# Side-chain swaps in a minibinder against an LGFP repeat-containing protein

The starting design is a 66-residue helical minibinder that rests its second and third helices against an LGFP repeat-containing protein from Williamsia herbipolensis, possibly a single domain of it. All structures and binding outcomes here are computed predictions, not laboratory measurements.

Target sequence: MTVGERTTPDGRGRFAEFEHAHIYWSPTMPRSADGRIHAIPIPHGGLFESWAGDYDFERGPLGYPVWPHLVLPGGGVQAFAGGVLFRQNGSPHGYYVHGLIGDHYAAAGWQDSALGYPTSNEYPWADGRRQDFEHGSLLWTAPTGVTSIDTPTTR

Starting design: MKKEELEEFEKLIDELEKNPGNKEILEKLIEKYDELFEKYEKISDPAFLLYLILKYYRVMRKIEKR

Structure prediction before any mutation:
Amino acid sequence: MTVGERTTPDGRGRFAEFEHAHIYWSPTMPRSADGRIHAIPIPHGGLFESWAGDYDFERGPLGYPVWPHLVLPGGGVQAFAGGVLFRQNGSPHGYYVHGLIGDHYAAAGWQDSALGYPTSNEYPWADGRRQDFEHGSLLWTAPTGVTSIDTPTTR
Amino acid sequence: MKKEELEEFEKLIDELEKNPGNKEILEKLIEKYDELFEKYEKISDPAFLLYLILKYYRVMRKIEKR
């Protein structure tokens, strides 16, 4: 343990720093059937750095981690209160899914679908929202809901 | 199996989104989420658990902020 247990900057939780991870406790956010507070590590080596740097720690859009990190083929994933953060191996940045685009991505099978890993966060697009993936994009509009846009072929 | 369990969970999500102040629905949702999470954690179904987390915390954060 390289930094002892301390109150988080937002005042709602606790954290401690270890050689290979930061560990977070949030008594107000992750609920479980037994009502206990769960210590959830965020691994160093890319995911923590992206969550902390790109998304401003627990204060940002993702908030506290709510489930452990999972190693996946070609990358990893971790669920946070505000969304599910994906990072490809070797990428300095992770990208998270949330909202209706996130629902569609989940139903398709997450990163294991034809879309692959997210390569952007959700952003404004024409009259709706868009998120890009390795092999396509998801577009949301009020009239159509969420639809796929394939990456154009060069034929 | 998953479809029937998900229908009740998703109905509670939808009802709470329409009526964020309904404490009775909130309590039912929390209980159902804990039940499903515990069950599917035991059988190690991470894709399903990530889906439960995504849906649950979306509504919970919305209620917290109101």
């Amino acid at each position: 343990m390289t930094v002892g247990e301390r109150t988080t900057p937002d005042g709602r939780g606790r954290f401690a720093e270890f050689e290979h991870a930061h560990i977070y406790w949030s008594p107000t956010m992750p609920r479980s059937a037994d009502g206990r507070i769960h210590a959830i590590p965020i691994p160093h080596g890319g995911l923590f750095e992206s969550w902390a740097g790109d998304y401003d720690f627990e204060r940002g859009p993702l908030g506290y981690p709510v489930w452990p990190h999972l190693v996946l083929p070609g990358g990893g994933v971790q669920a946070f209160a505000g969304g599910v953060l994906f990072r490809q191996n070797g990428s300095p940045h992770g990208y998270y899914v949330h909202g209706l685009i996130g629902d569609h991505y989940a139903a398709a099978g997450w990163q294991d679908s034809a879309l692959g890993y997210p390569t952007s966060n959700e952003y404004p697009w024409a009259d709706g929202r868009r998120q890009d993936f390795e092999h396509g994009s998801l577009l949301w509009t009020a009239p159509t809901g969420v639809t796929s846009i394939d990456t154009p072929t060069t034929r | 199996m998953k479809k029937e369990e998900l229908e009740e969970f998703e109905k509670l999500i939808d009802e709470l989104e329409k009526n964020p102040g309904n404490k009775e629905i909130l309590e039912k949702l929390i209980e159902k989420y804990d039940e499903l999470f515990e069950k599917y954690e035991k059988i190690s179904d991470p894709a399903f658990l990530l889906y439960l987390i995504l849906k649950y915390y979306r509504v919970m954060r919305k209620i917290e902020k109101r």

Helix 3 supplies most of the interface. The binder's P46, L49, L50 and I53 gather around target W67, joined by F37 from helix 2. Further along, binder K55 and R58 form salt bridges with target D103, and binder E64 pairs with target R12. Each candidate is compared with the template, the best design so far, which is initially the starting design.

## 1. I30P

With I30P, predicted binding is far weaker, and the template stays. The original isoleucine, in helix 2, lies against target R31, whereas the candidate has no reliable pose from which to read contacts. Proline lacks a backbone amide hydrogen and tends to bend helices, so a disturbed helix 2 is a plausible cause.

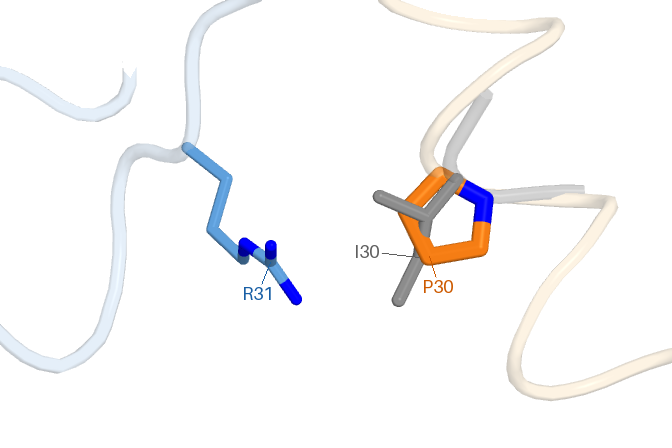
I30P near target R31, with the candidate laid onto the template's pose; in the close-ups, old side chains are gray, new ones orange and target residues blue. Only one of the repeated predictions is pictured each time, with dashes for its possible hydrogen bonds; the text goes by what most predictions agree on, which may be fewer bonds.

## 2. F37W and Y57D

Together, F37W and Y57D leave predicted binding about level, and neither is kept. In helix 2, the larger tryptophan retains the contact with target W67, reaches I40 and P68, and hydrogen-bonds to H38. In helix 3, the tyrosine had hydrogen-bonded to the backbone of target M29 and met M29, P30, V66 and A81, while aspartate only grazes P30. The pose also shifts. A gain at one site may offset a loss at the other, but the swaps are not tested separately.

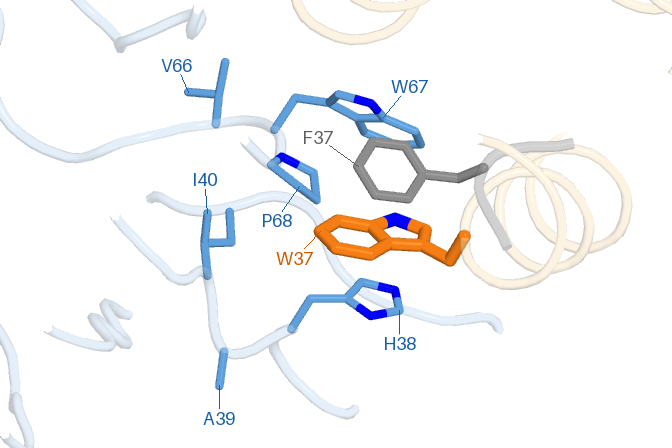
F37W among target H38, I40, W67 and P68, with the old binder laid onto the new pose.

## 3. P46E and L49N

The candidate carrying P46E and L49N is a far poorer predicted binder and is dropped. Both original residues sit early in helix 3, against target W67, and no dependable pose emerges without them. Charged and polar groups probably suit the broad indole ring badly, although the loss cannot be assigned to either swap alone.

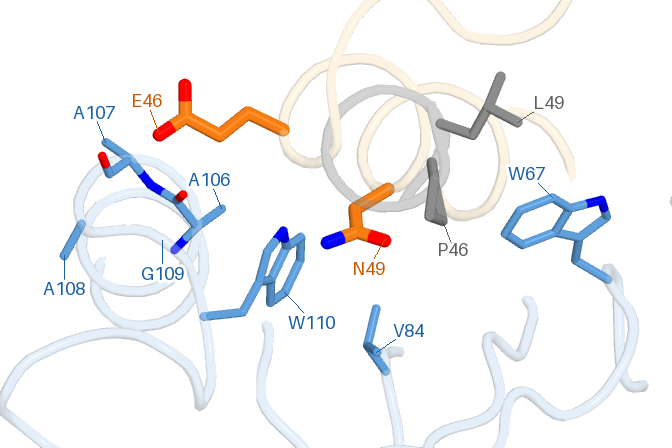
P46E and L49N near target W67 and W110, with the candidate laid onto the template's pose.

## 4. I30E and A47K

Predicted binding is stronger with I30E and A47K, and this candidate becomes the template. Glutamate at binder position 30 gives up the contact with target R31 and finds no stable partner in this model. In helix 3, K47 preserves alanine's backbone hydrogen bond to target W110, lies against W110 and D112, and forms a salt bridge with D112. Lysine's hydrocarbon stem and positive tip suit an aromatic residue beside an acid. That offers a likely explanation, though neither swap is isolated.

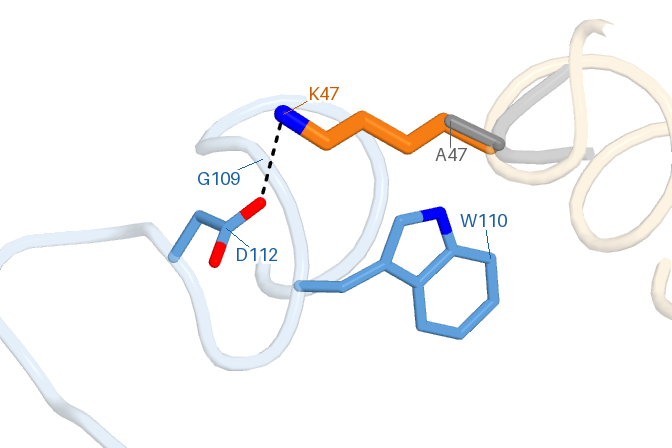
A47K beside target G109, W110 and D112.

## 5. Y57F

Y57F scores above the template in predicted binding and is carried forward. In the template, the helix 3 tyrosine touches target V66 and A81 but no longer shows its initial hydrogen bond to M29. Phenylalanine holds both contacts and adds target R31 and A33. Removing a hydroxyl with no target partner may let the ring settle more closely against these loops.

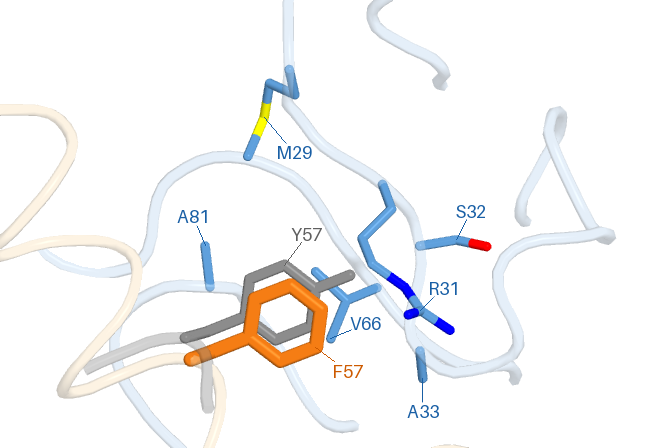
Y57F among target R31, A33, V66 and A81.

## 6. Y33R

Y33R makes a much poorer predicted binder, so the tyrosine remains. That helix 2 residue rests on target A33 and hydrogen-bonds to its backbone. Arginine instead meets target P30 and bonds to the backbone of R31, and the pose moves. Binder D34 gains hydrogen bonds to target A33 and H38, but binder F37 and I53 both lose target A33. The tyrosine may help seat this loop against the binder's hydrophobic face.

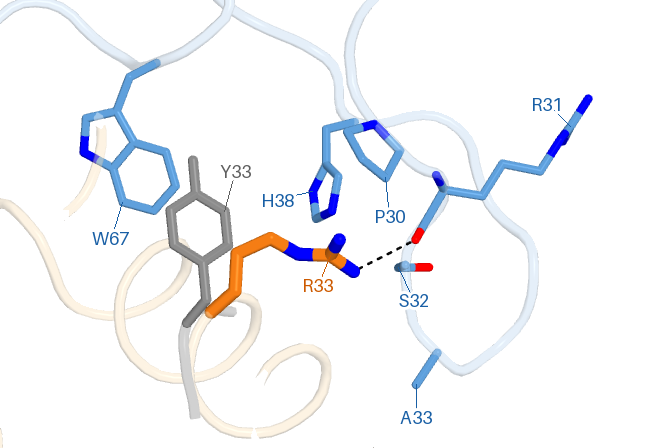
Y33R near target P30, R31 and A33, with the old binder laid onto the new pose.

## 7. E5D

Predicted binding is essentially unchanged by E5D, which is not adopted. Binder position 5 lies in helix 1, and neither acid makes a lasting contact with the target. A shorter side chain of the same charge would be expected to matter little here.

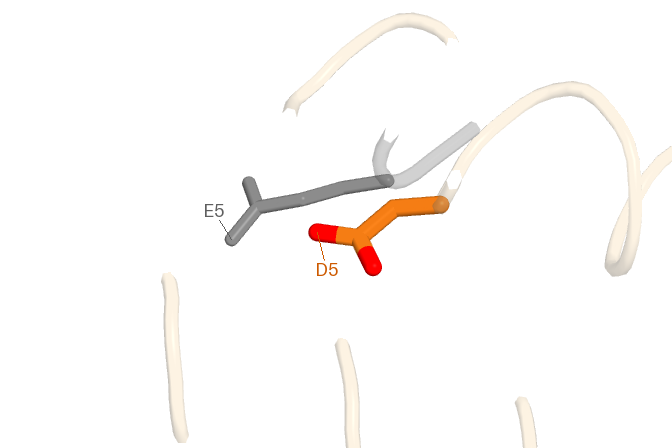
E5D, with no target residue close enough to be drawn.

## 8. E41D

E41D scores about level with the template in predicted binding and is set aside. The helix 2 glutamate touches target W67 but also sits near the like charge of target D34. The shorter aspartate engages neither. Relief of repulsion may balance the lost packing, or both may be minor.

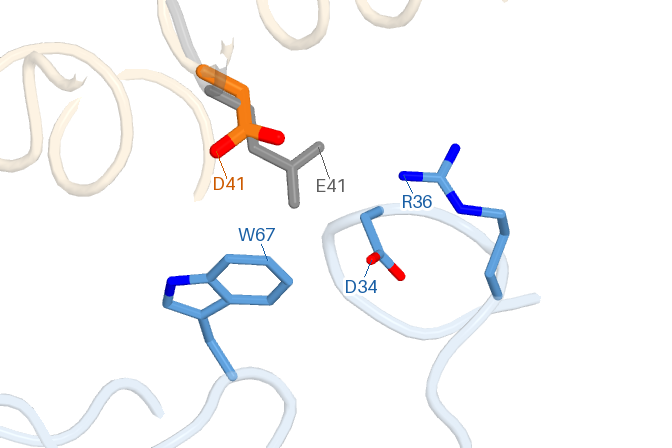
E41D near target D34, R36 and W67.

## 9. I53N and L54V

Combining I53N with L54V makes predicted binding far weaker, and the template stands. In the middle of helix 3, I53 contacts target A33, W67 and A79, while L54 contacts V84, G102 and W110. The candidate cannot be placed on the target with confidence. Asparagine brings polarity to a hydrophobic patch, and valine is shorter and less helix-friendly than leucine, so either or both could be responsible.

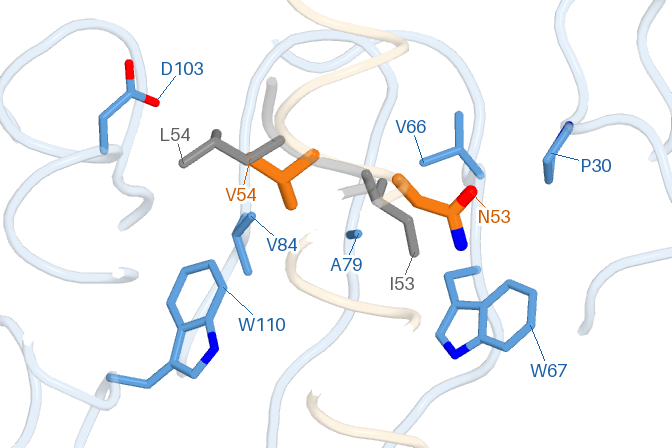
I53N and L54V near target W67, A79, V84 and W110.

## 10. K55H

With K55H, the design falls far below the template in predicted binding, and lysine is retained. Histidine still touches target D103 and hydrogen-bonds to it, but the salt bridge is gone. Nearby in helix 3, binder R58 loses its packing and backbone hydrogen bond at target G99. A shorter, mostly neutral side chain appears to be a poor substitute for a full positive charge here.

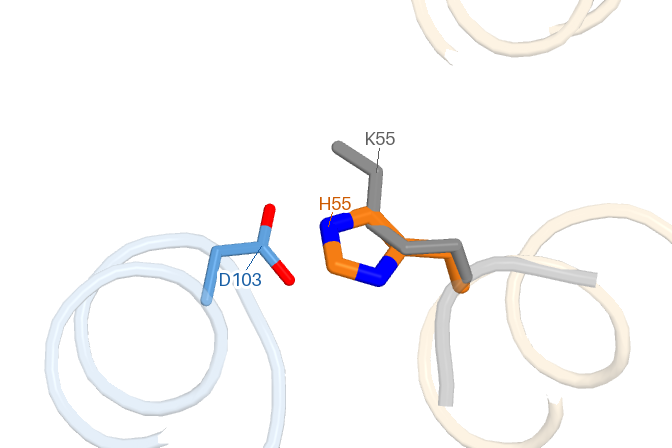
K55H beside target D103.

## 11. E30S

E30S makes no appreciable difference to predicted binding, so glutamate stays. Neither side chain holds a consistent target contact in this comparison. This helix 2 position seems able to lose both length and charge at little cost.

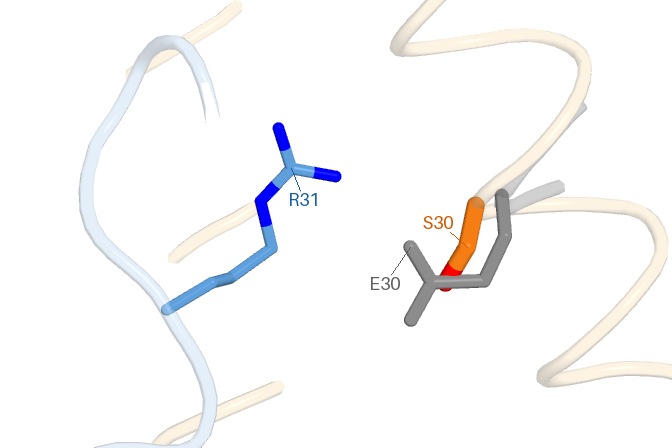
E30S near target R31.

## 12. L54A

L54A is a poorer predicted binder and is not kept. Leucine reaches from helix 3 to target V84, G102 and W110, whereas alanine only brushes V84 and W110. Neighbouring binder I53 also loses target A79. The methyl group probably leaves this hydrophobic site underfilled.

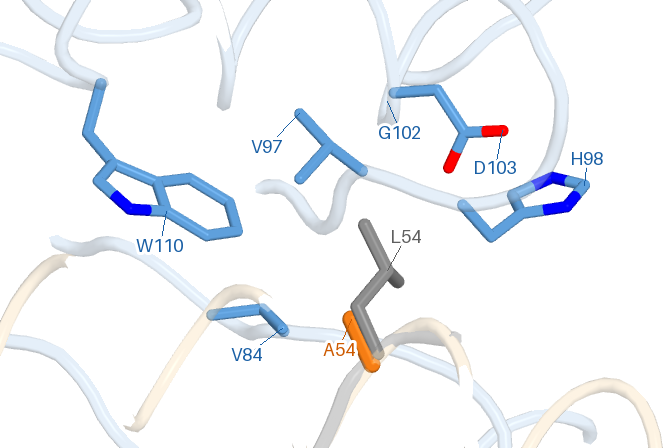
L54A facing target V84, G102 and W110.

## 13. E30Q

Predicted binding holds roughly steady with E30Q, and the template is unchanged. Glutamine, like the glutamate it replaces, has no persistent target partner here. Together with serine, it suggests that binder position 30 tolerates varied polar residues, and that the earlier proline result reflects the backbone more than a missing contact.

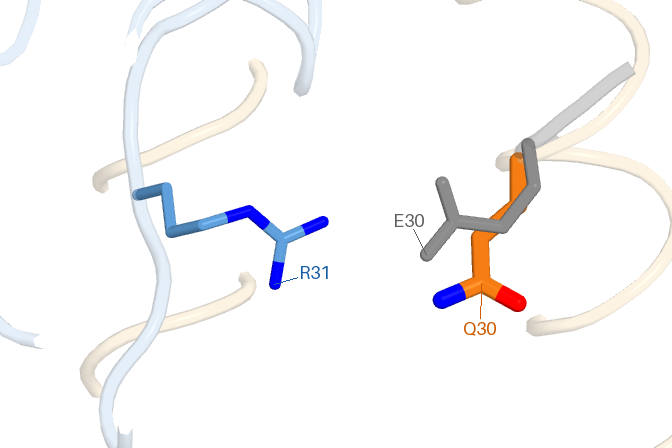
E30Q near target R31.

## 14. P46I

P46I gives stronger predicted binding and enters the template. The proline, near the start of helix 3, by now only skims target L70, while isoleucine lies against W67. Binder L49 and L50 also regain W67, although L50 loses target V77. The branched hydrocarbon seems to consolidate the cluster around the indole, consistent with the poor showing of the polar pair at binder positions 46 and 49.

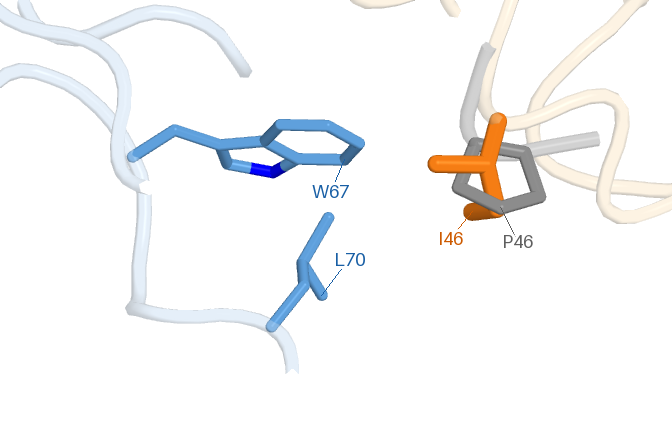
P46I beside target W67 and L70.

## 15. L54Y

The L54Y candidate scores below the template in predicted binding, and leucine stays. Tyrosine preserves the contacts with target V84, G102 and W110, reaches H98, and hydrogen-bonds to D103 and the G99 backbone. Binder L50 and F57 gain contacts too, but I46 loses target W67 and I53 loses A79. The bulky ring may displace helix 3 from its hydrophobic seat. Given the alanine result, this site appears to favor leucine's intermediate size.

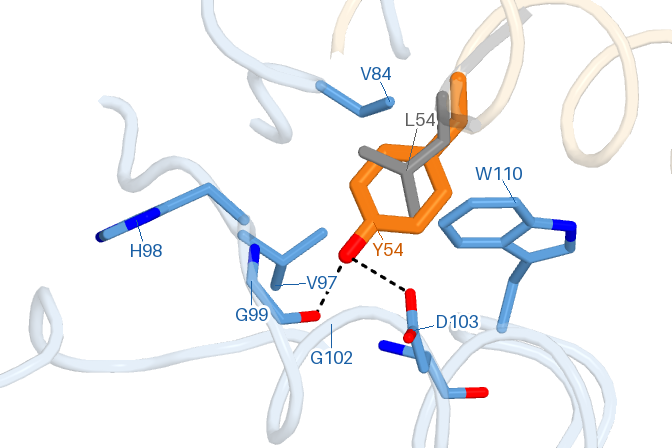
L54Y among target V84, H98, G99, G102, D103 and W110.

## 16. K55H

On the template that now includes I46, K55H yields weaker predicted binding and is discarded. The drop is clear, though less severe than before. Histidine again trades the salt bridge with target D103 for a hydrogen bond and packing. This time binder I46 loses target W67 and binder Y51 loses A106. Because the secondary losses differ between the two tests, the missing charge pair is the likelier common cause.

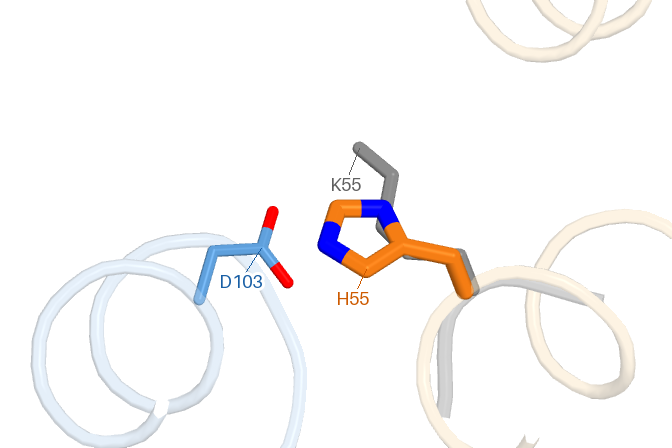
K55H next to target D103.

## 17. Y56K

Predicted binding is weaker with Y56K, which is not carried forward. The helix 3 tyrosine lies against target R31, while lysine makes no stable target contact. Binder E30 and D34 lose the salt bridges they form with R31 in this template, and binder Y33 loses its packing there. New contacts from binder L50 to target V77 and binder E64 to target M29 do not appear to compensate. The ring probably supports the arginine, whereas a lysine may repel it.

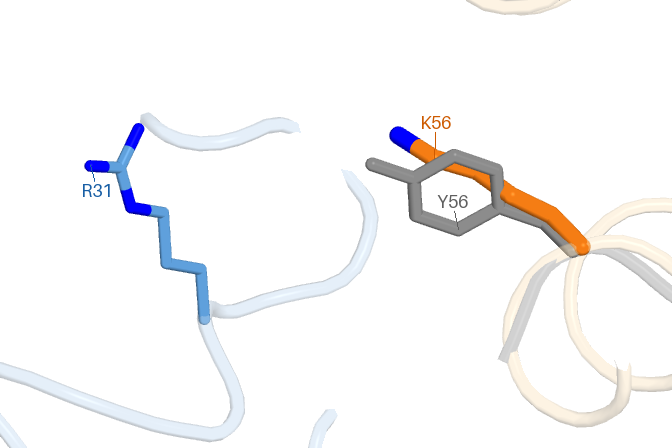
Y56K near target R31.

## The best design

The best design carries I30E, P46I, A47K and Y57F. It is a far better predicted binder than the starting design, and its interface is modelled with confidence.

Final design: MKKEELEEFEKLIDELEKNPGNKEILEKLEEKYDELFEKYEKISDIKFLLYLILKYFRVMRKIEKR

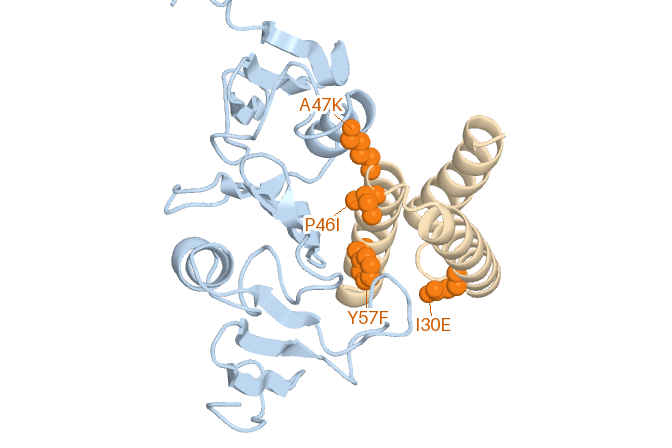
The whole final complex, with the target pale blue, the binder pale orange and the side chains that differ from the start as orange spheres.

## What the target wants from a binder

The predictions favor a hydrophobic stripe along helix 3. Binder I46, L49, L50 and I53, with F37 from helix 2, surround target W67, and leucine is preferred to both alanine and tyrosine at binder position 54, beside target V84 and W110. Phenylalanine suits binder position 57, against target V66 and A81, while tyrosines at binder positions 33 and 56 support the target loop containing R31 and A33.

Around this core, the models favor complementary charges: binder K47 at target D112, and K55 and R58 at D103. Of these, only K55 is tested alone. Binder R61 bonds to the backbone of target P61 and binder E64 pairs with target R12 in the final model, but neither is varied. Binder positions 5, 30 and 41 tolerate the polar swaps tried.

The predictions argue against proline at binder position 30, polar pairs or swaps that thin the hydrophobic stripe, histidine at 55, and the basic replacements tried at 33 and 56. Extra hydrogen bonds do not ensure stronger predicted binding when they come at the expense of core packing.